A lone aspartate lay among several arginines and small hydrophobic patches at the modelled binding site on the target, a LysR family transcriptional regulator from Pseudomonadota.

The target sequence, possibly a single domain, was: FDSAALDCLAALADELGFERAALRLAITQSAVSQRMRALEAQVGQPLVVRSRPLRLTEAGKVLLRFARQMQALQVDVARVLGERVAP

The starting binder, a 119-residue nanobody, was: QVQLVESGGGLVQAGGSLRLSCAASGYTYRIQAMGWYRQAPGKERELVAGIEWSGGTTYYADSVKGRFTISRDNAKNTVYLQMNSLKPEDTAVYYCAARLLGYYTKLYWGQGTQVTVSS

Folding the sequences together gives this model.
């Protein structure tokens, strides 16, 4: 899975709205939508329901757990490599 | 904590140009994206331009496309906003922001720099 698309899913889960998620990510709302459409196509099913409030599908909840675990691992790697390189 | 320091704001006549700079320090290895936002009096803060650190993909608000350019210098952890053909409508406080890697999906903000475009 593409990490930028997983970040979009996590931002949508936190903000419950495409405009707020896009603002959080420093990209356009159309870019968020495009990444979400690509991720849903890769999974073969919807990940979000555009209700008010926005909610995740069961597949979206599964992928959200994965996205958050990936982010945590990436932080750990970046911290260790940054600390080793920075005198 | 990442720290963001903006510079380059000021007063300029319509049609003129300004270049904003934002230097990042601390935890810079975690930067995923940086961007410029602006807030005019009585309005909500809006994205002006963003740049992803990996791959360098850029994003622009429709109102600034063709006039503003975001760029970066990875060696200096600095992003720039070149603002050309400025209009009175561009008058705002411009904020630099950074998004860091991790499940803390929030932006870190600079203090802002005033840009005033007189007619």
């Amino acid at each position: 899975f593409d990490s930028a698309a997983l970040d979009c899913l996590a931002a949508l889960a936190d903000e419950l709205g495409f405009e707020r998620a896009a603002l959080r990510l420093a990209i356009t709302q159309s870019a968020v939508s495009q990444r979400m459409r690509a991720l849903e196509a890769q999974v073969g099913q919807p990940l979000v329901v555009r209700s008010r409030p926005l909610r995740l599908t069961e597949a979206g909840k599964v992928l959200l757990r994965f996205a958050r675990q990936m982010q945590a691992l990436q932080v750990d790697v970046a911290r260790v490599l940054g600390e080793r390189v920075a005198p | 904590q990442v720290q963001l320091v903006e510079s380059g704001g000021g007063l300029v006549q319509a049609g003129g140009s300004l270049r904003l700079s934002c230097a990042a320090s601390g935890y810079t290895y975690r930067i995923q994206a940086m961007g410029w936002y602006r807030q005019a009096p009585g309005k909500e803060r809006e994205l002006v331009a963003g740049i992803e650190w990996s791959g360098g993909t850029t994003y622009y608000a429709d109102s600034v496309k063709g006039r503003f350019t975001i760029s970066r210098d990875n060696a200096k952890n600095t992003v720039y906003l070149q603002m050309n053909s400025l209009k009175p409508e561009d008058t705002a406080v411009y904020y630099c922001a950074a998004r860091l890697l991790g499940y803390y999906t929030k932006l870190y903000w600079g203090q802002g720099t005033q840009v005033t475009v007189s007619s």

All structures and shifts in binding were computed, not measured. Numbering ran sequentially along each chain and followed no antibody scheme.

Initially, binder Arg99 and Glu52 formed salt bridges with target Asp7 and Arg35, respectively, while binder Tyr37, Leu47 and Tyr59 covered the target's Ala26–Thr28 loop. Each trial modified the best design so far, called the working design, and was compared with it.

In trial 1, Arg99Trp + Thr105Tyr gave a large predicted loss in affinity. Besides pairing with target Asp7, binder Arg99 had hydrogen-bonded to the backbone of target Leu25, and the binder's Thr105 backbone had bonded to target Arg24. The variant could not be placed reliably; lost charge pairing and added bulk were both plausible causes.

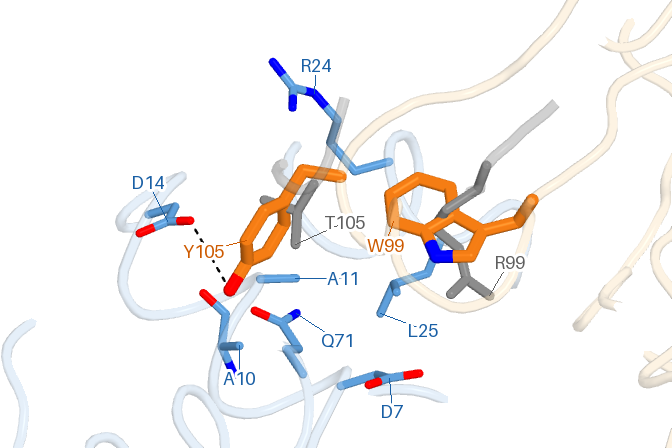
Arg99Trp + Thr105Tyr near target Asp7, Arg24 and Leu25, with old side chains gray, new ones orange and target residues blue. Dashes in these pictures mark polar contacts in a single prediction; only those that persist from model to model count as bonds in the text.

When Tyr59Thr + Leu101Tyr + Lys106Glu was introduced in trial 2, predicted binding weakened. Binder Tyr59, in CDR2, had rested against target Ile27, Thr28 and Ala31 and hydrogen-bonded to Arg35. Threonine probably could not span that surface, although no dependable pose emerged and the two CDR3 changes may have contributed.

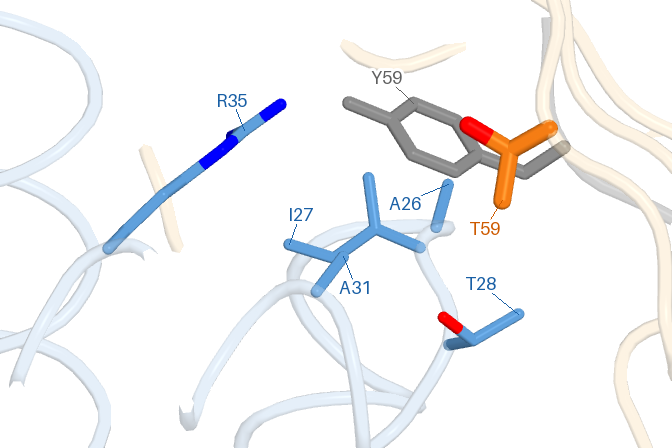
Tyr59Thr beside target Ile27, Thr28, Ala31 and Arg35.

In trial 3, Ala33Gly + Tyr59Leu + Tyr103Pro underperformed the working design in predicted binding. Binder Ala33 and Tyr103 had only grazed the target, so suspicion fell on losing the ring and hydroxyl of Tyr59. However, the new geometry was uncertain, and glycine or proline could also have disturbed the loops.

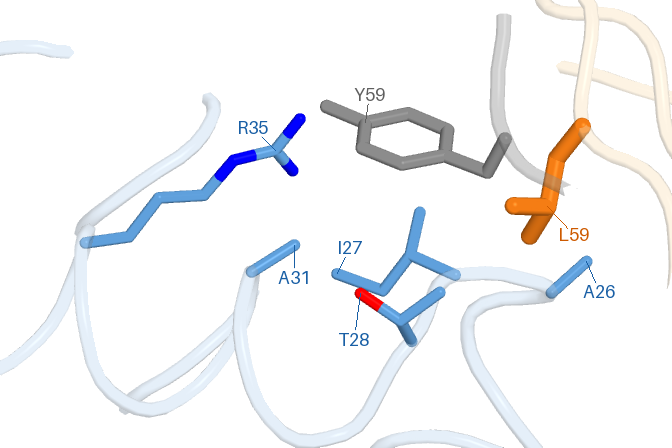
Tyr59Leu beside target Ile27, Ala31 and Arg35.

Ala33Tyr + Tyr103Ile, in trial 4, appeared to impair modelled binding severely. Binder Ala33 had brushed target Leu25, and binder Tyr103 had brushed target Gln71 and Ala72. A tyrosine ring may have been too large for position 33, but there was no reliable complex to confirm this.

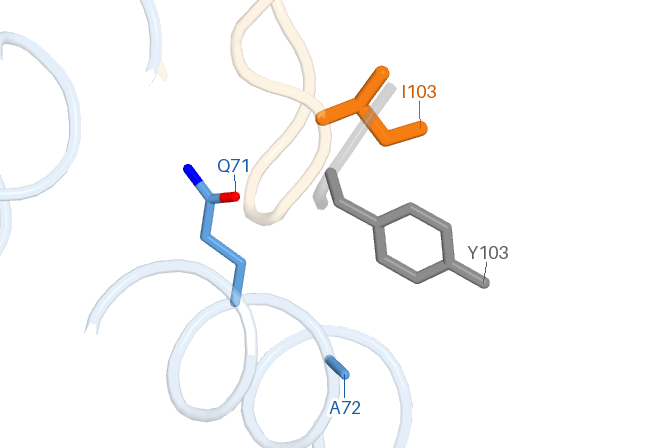
Tyr103Ile laid onto the earlier pose, near target Gln71 and Ala72.

With Tyr29Phe + Arg30Ile + Gly55Asp in trial 5, the computed interaction was more favourable, and all three changes were kept. The pose shifted: binder residue 29 moved from target Ala78 and Gly82 to Glu83 and Val85, and binder Ile30 took over the vacated patch, where arginine had made little contact. Binder Gly26 gained a backbone-to-backbone hydrogen bond with target Val85, as did binder Thr28 and Phe29 with target Glu83. This strand-like pairing of CDR1 probably explained the gain, though no single change could be credited. Binder Asp55 made no lasting contact.

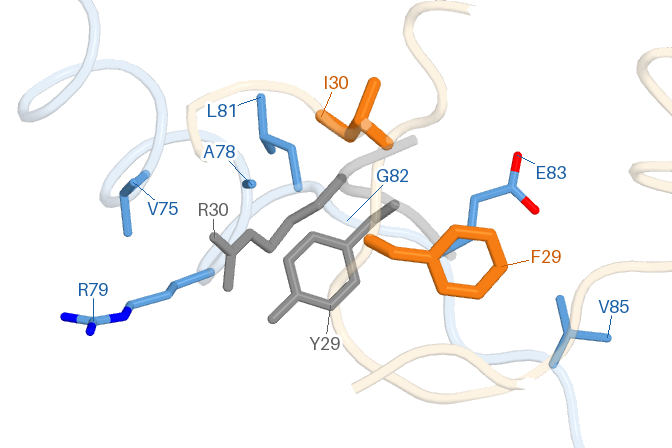
Tyr29Phe + Arg30Ile near target Ala78, Gly82, Glu83 and Val85.

For Gly26Glu + Leu101Lys in trial 6, the prediction was a steep fall in affinity. Binder Gly26 had paired with target Val85, and binder Leu101 had leaned on target Gln74. No clear binding mode remained, perhaps because charged side chains suited neither the backbone pairing nor the packing against the helix.

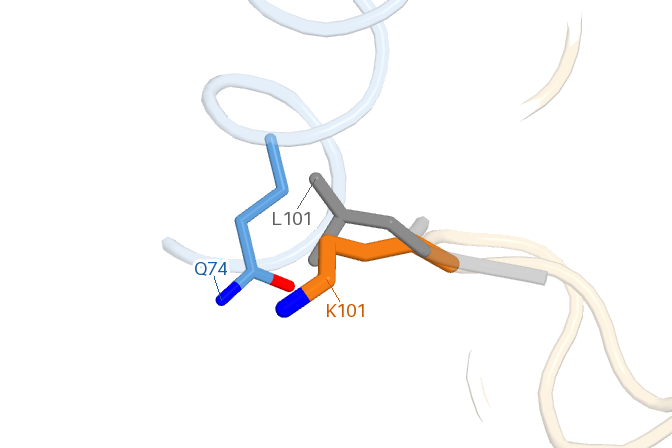
Leu101Lys beside target Gln74.

Introducing Gly26Asp + Tyr103Asp in trial 7 weakened predicted binding. Neither aspartate held a contact, whereas the original residues had engaged target Val85 and Val75, respectively. The backbone bonds to target Glu83 also disappeared. New contacts elsewhere, including a hydrogen bond from binder Tyr104 to target Gln74, apparently did not compensate for the unpaired CDR1.

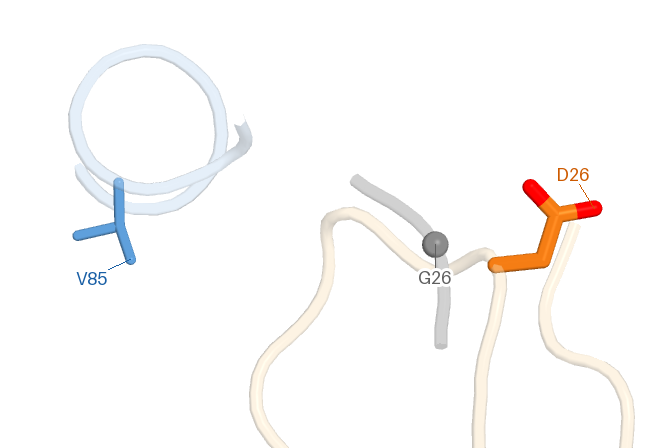
Gly26Asp beside target Val85.

In trial 8, Tyr103Leu + Tyr104Leu fell below the working design in computed binding. Binder Tyr104 had contacted target Ala10, Arg68 and Gln71, with hydrogen bonds to Arg68 and Arg24; leucine merely grazed Arg24. Binder residue 103 moved from target Val75 to Ala72, and CDR1 lost some contacts. Removing the broad aromatic contact at position 104 was a likely contributor.

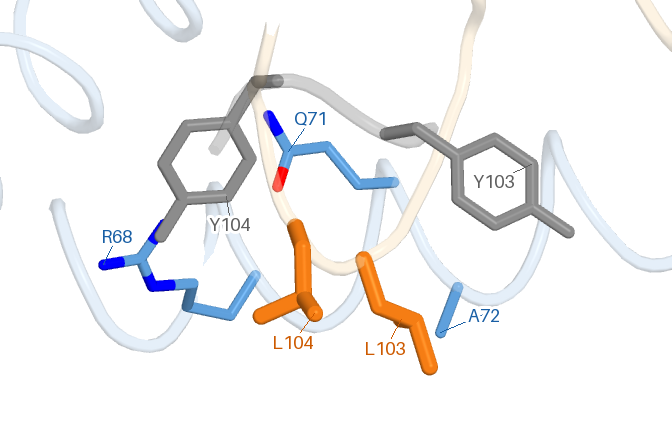
Tyr103Leu + Tyr104Leu near target Arg68, Gln71 and Ala72, with the old binder laid onto the new pose.

Leu101Ile + Tyr104Val, in trial 9, appeared to reduce modelled binding. Binder Ile101 preserved the contact with target Gln74. Binder Val104 touched target Asp7 and Gln71 but lacked the tyrosine's hydrogen bonds, again suggesting that an aliphatic side chain was a poor substitute there.

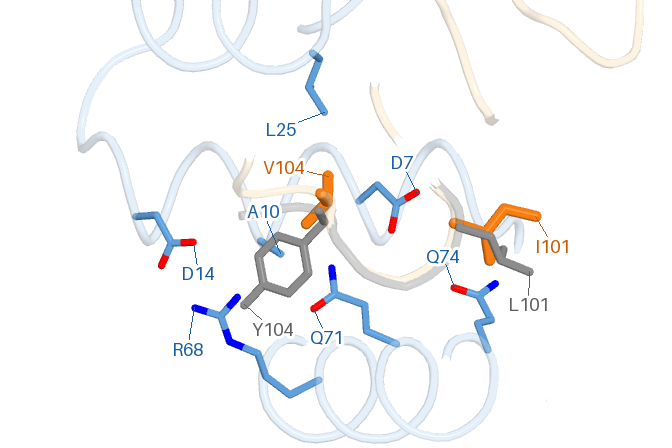
Leu101Ile + Tyr104Val near target Asp7, Arg68, Gln71 and Gln74.

Under Gly50Leu + Thr105Glu in trial 10, the predicted interaction was strongly disfavoured. Binder Gly50 had lain just within reach of target Ala26, so leucine may have crowded that loop. Glutamate might also have disturbed the backbone bond from binder residue 105 to target Arg24, but the complex was too uncertain to tell.

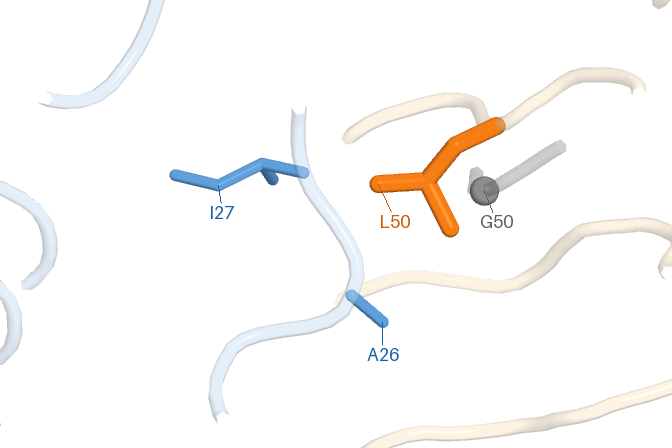
Gly50Leu beside target Ala26 and Ile27.

In trial 11, Tyr27Asp + Leu101Arg + Tyr104Ala brought a large expected loss in affinity. The replaced binder residues had all supplied packing, against target Arg84, Gln74 and the surface around Gln71, respectively. Altering all three at once may explain why no trustworthy pose was found.

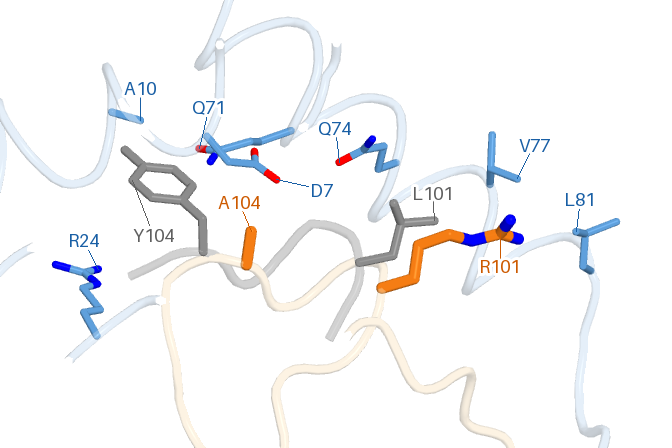
Leu101Arg + Tyr104Ala near target Ala10, Gln71 and Gln74.

When Thr28Glu + Ala33Val was introduced in trial 12, predicted binding improved, and both changes were carried forward. Binder Glu28 retained the packing against target Arg79 and the backbone bond to Glu83, and added a salt bridge to Arg84. Binder Val33 reached target Ala26. Charge complementarity, modest extra bulk or both seemingly outweighed several lost contacts, including that of binder Phe29 with target Val85.

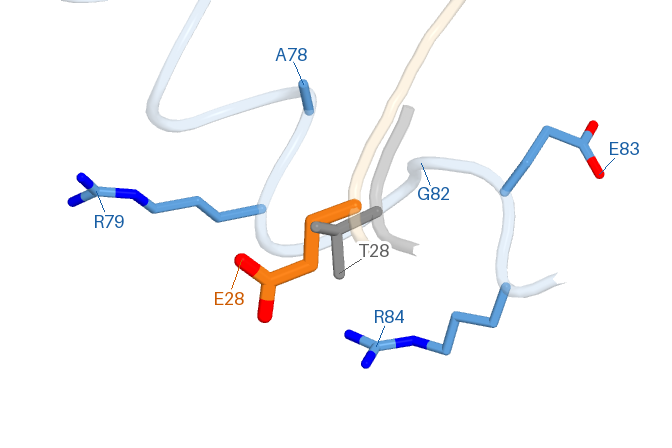
Thr28Glu near target Arg79, Glu83 and Arg84.

In trial 13, Arg99Lys + Leu101Glu trailed the working design by a wide margin in predicted binding, leaving no well-defined complex. Lysine kept the charge but lacked the branched guanidinium group that probably let binder Arg99 engage target Asp7 and the Leu25 backbone together. Placing a carboxylate where leucine had met target Gln74 could equally have been responsible.

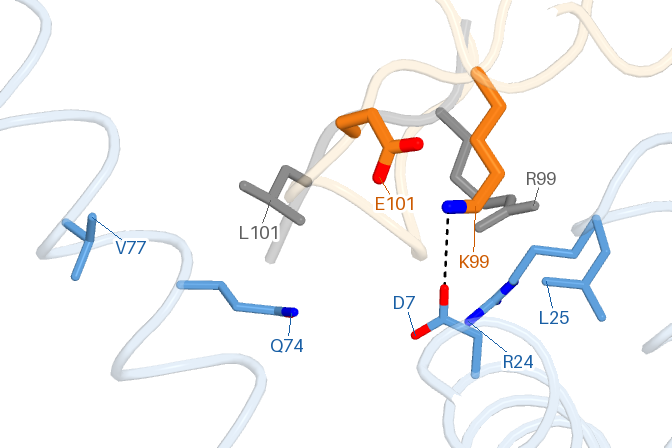
Arg99Lys + Leu101Glu near target Asp7, Leu25 and Gln74.

Tyr103Asn + Lys106Gln, in trial 14, appeared to strengthen modelled binding and entered the working design. Local contacts did not explain this: binder residue 103 lost its contact with target Val75, and residue 106 still only skimmed target Arg24. The benefit may have been indirect, since binder Phe29, Ile30 and Leu101 gained packing against target Val85, Leu81 and Val77, respectively. Removing a positive charge near target Arg24 might also have helped.

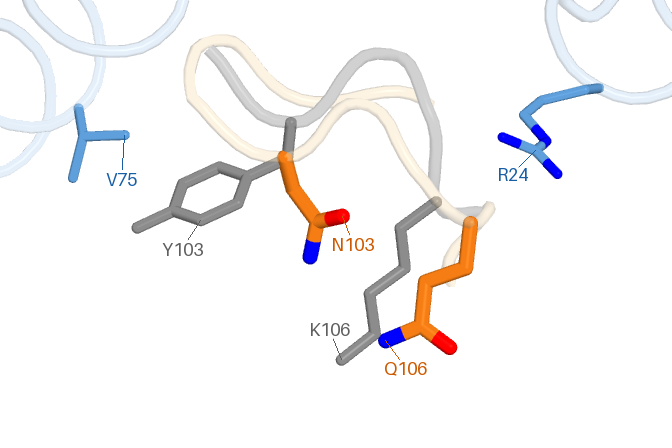
Tyr103Asn + Lys106Gln near target Arg24 and Val75.

With Glu28Thr + Thr105Asn in trial 15, the computed interaction became far less favourable. Binder residue 28 gave up its contacts with target Arg79, Glu83 and Arg84 for one with Val85, and binder Gly26 and Phe29 lost their backbone pairing. Binder Asn105 made only glancing contact with target Asp14 and Arg24, without the earlier backbone bond. The unpairing of CDR1 plausibly accounted for much of the loss.

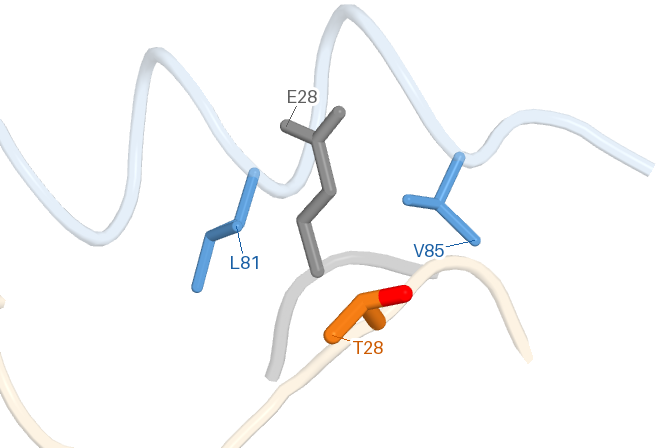
Glu28Thr near target Leu81 and Val85, with the old binder laid onto the new pose.

In trial 16, Asn103Gly + Thr105Asn gave a predicted gain in affinity and was retained. Here binder Asn105 exchanged the backbone bond to target Arg24 for a hydrogen bond to the Asp7 backbone and packing against Arg24 and Leu25. Binder residue 103 still had no steady contact, while binder Tyr104 gained target Ala72 but lost a bond to Gln74, and binder Val33 left target Ala26. Because Thr105Asn had also featured in trial 15, its effect probably depended on keeping Glu28, on the flexibility of Gly103, or on both.

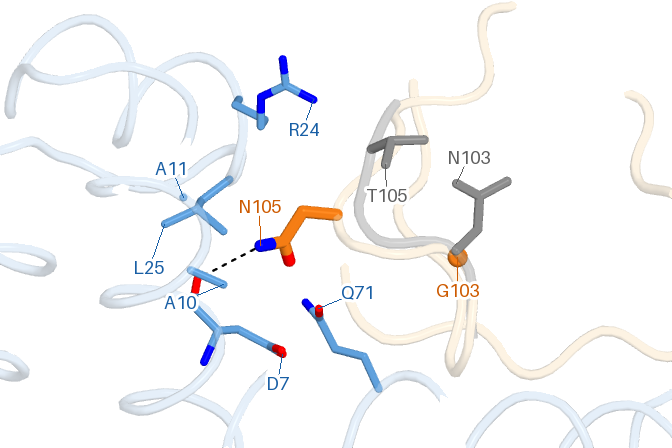
Asn103Gly + Thr105Asn near target Asp7, Arg24 and Leu25, with the old binder laid onto the new pose.

The design from trial 16 was the best overall and was predicted to bind far better than the start. It carried Thr28Glu + Tyr29Phe + Arg30Ile + Ala33Val + Gly55Asp + Tyr103Gly + Thr105Asn + Lys106Gln.

Its sequence was: QVQLVESGGGLVQAGGSLRLSCAASGYEFIIQVMGWYRQAPGKERELVAGIEWSDGTTYYADSVKGRFTISRDNAKNTVYLQMNSLKPEDTAVYYCAARLLGGYNQLYWGQGTQVTVSS

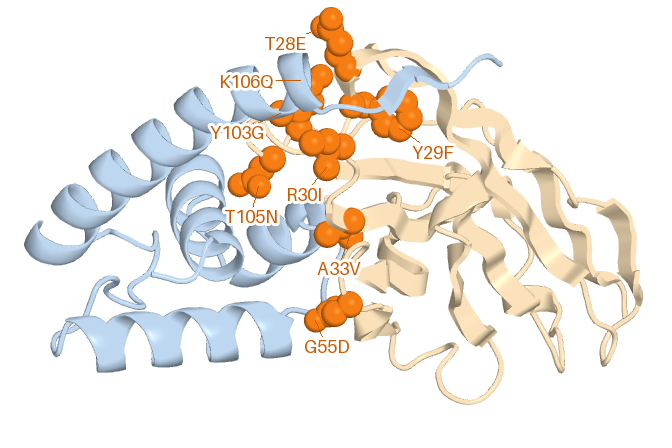
The whole final complex, with the target pale blue, the binder pale orange and side chains that differ from the start as orange spheres.

Overall, the predictions favoured a binder whose CDR1 paired along the target's Glu83–Val85 strand, with glycine at position 26, glutamate at 28 facing target Arg84, and hydrophobic residues at 29 and 30. They also favoured keeping binder Arg99 opposite target Asp7 and binder Tyr59 over the Ala26–Thr28 loop, supported by binder Tyr37, Leu47 and Glu52, which were never varied. In CDR3, the preferred combination was leucine at 101 and tyrosine at 104 against the target helix, glycine at 103, and neutral amides at 105 and 106. Changes to avoid, each seen only in combination with others, were bulky residues at binder positions 33 or 50, charges at 26 or 101, replacement of Arg99, and smaller substitutes for Tyr59 or Tyr104.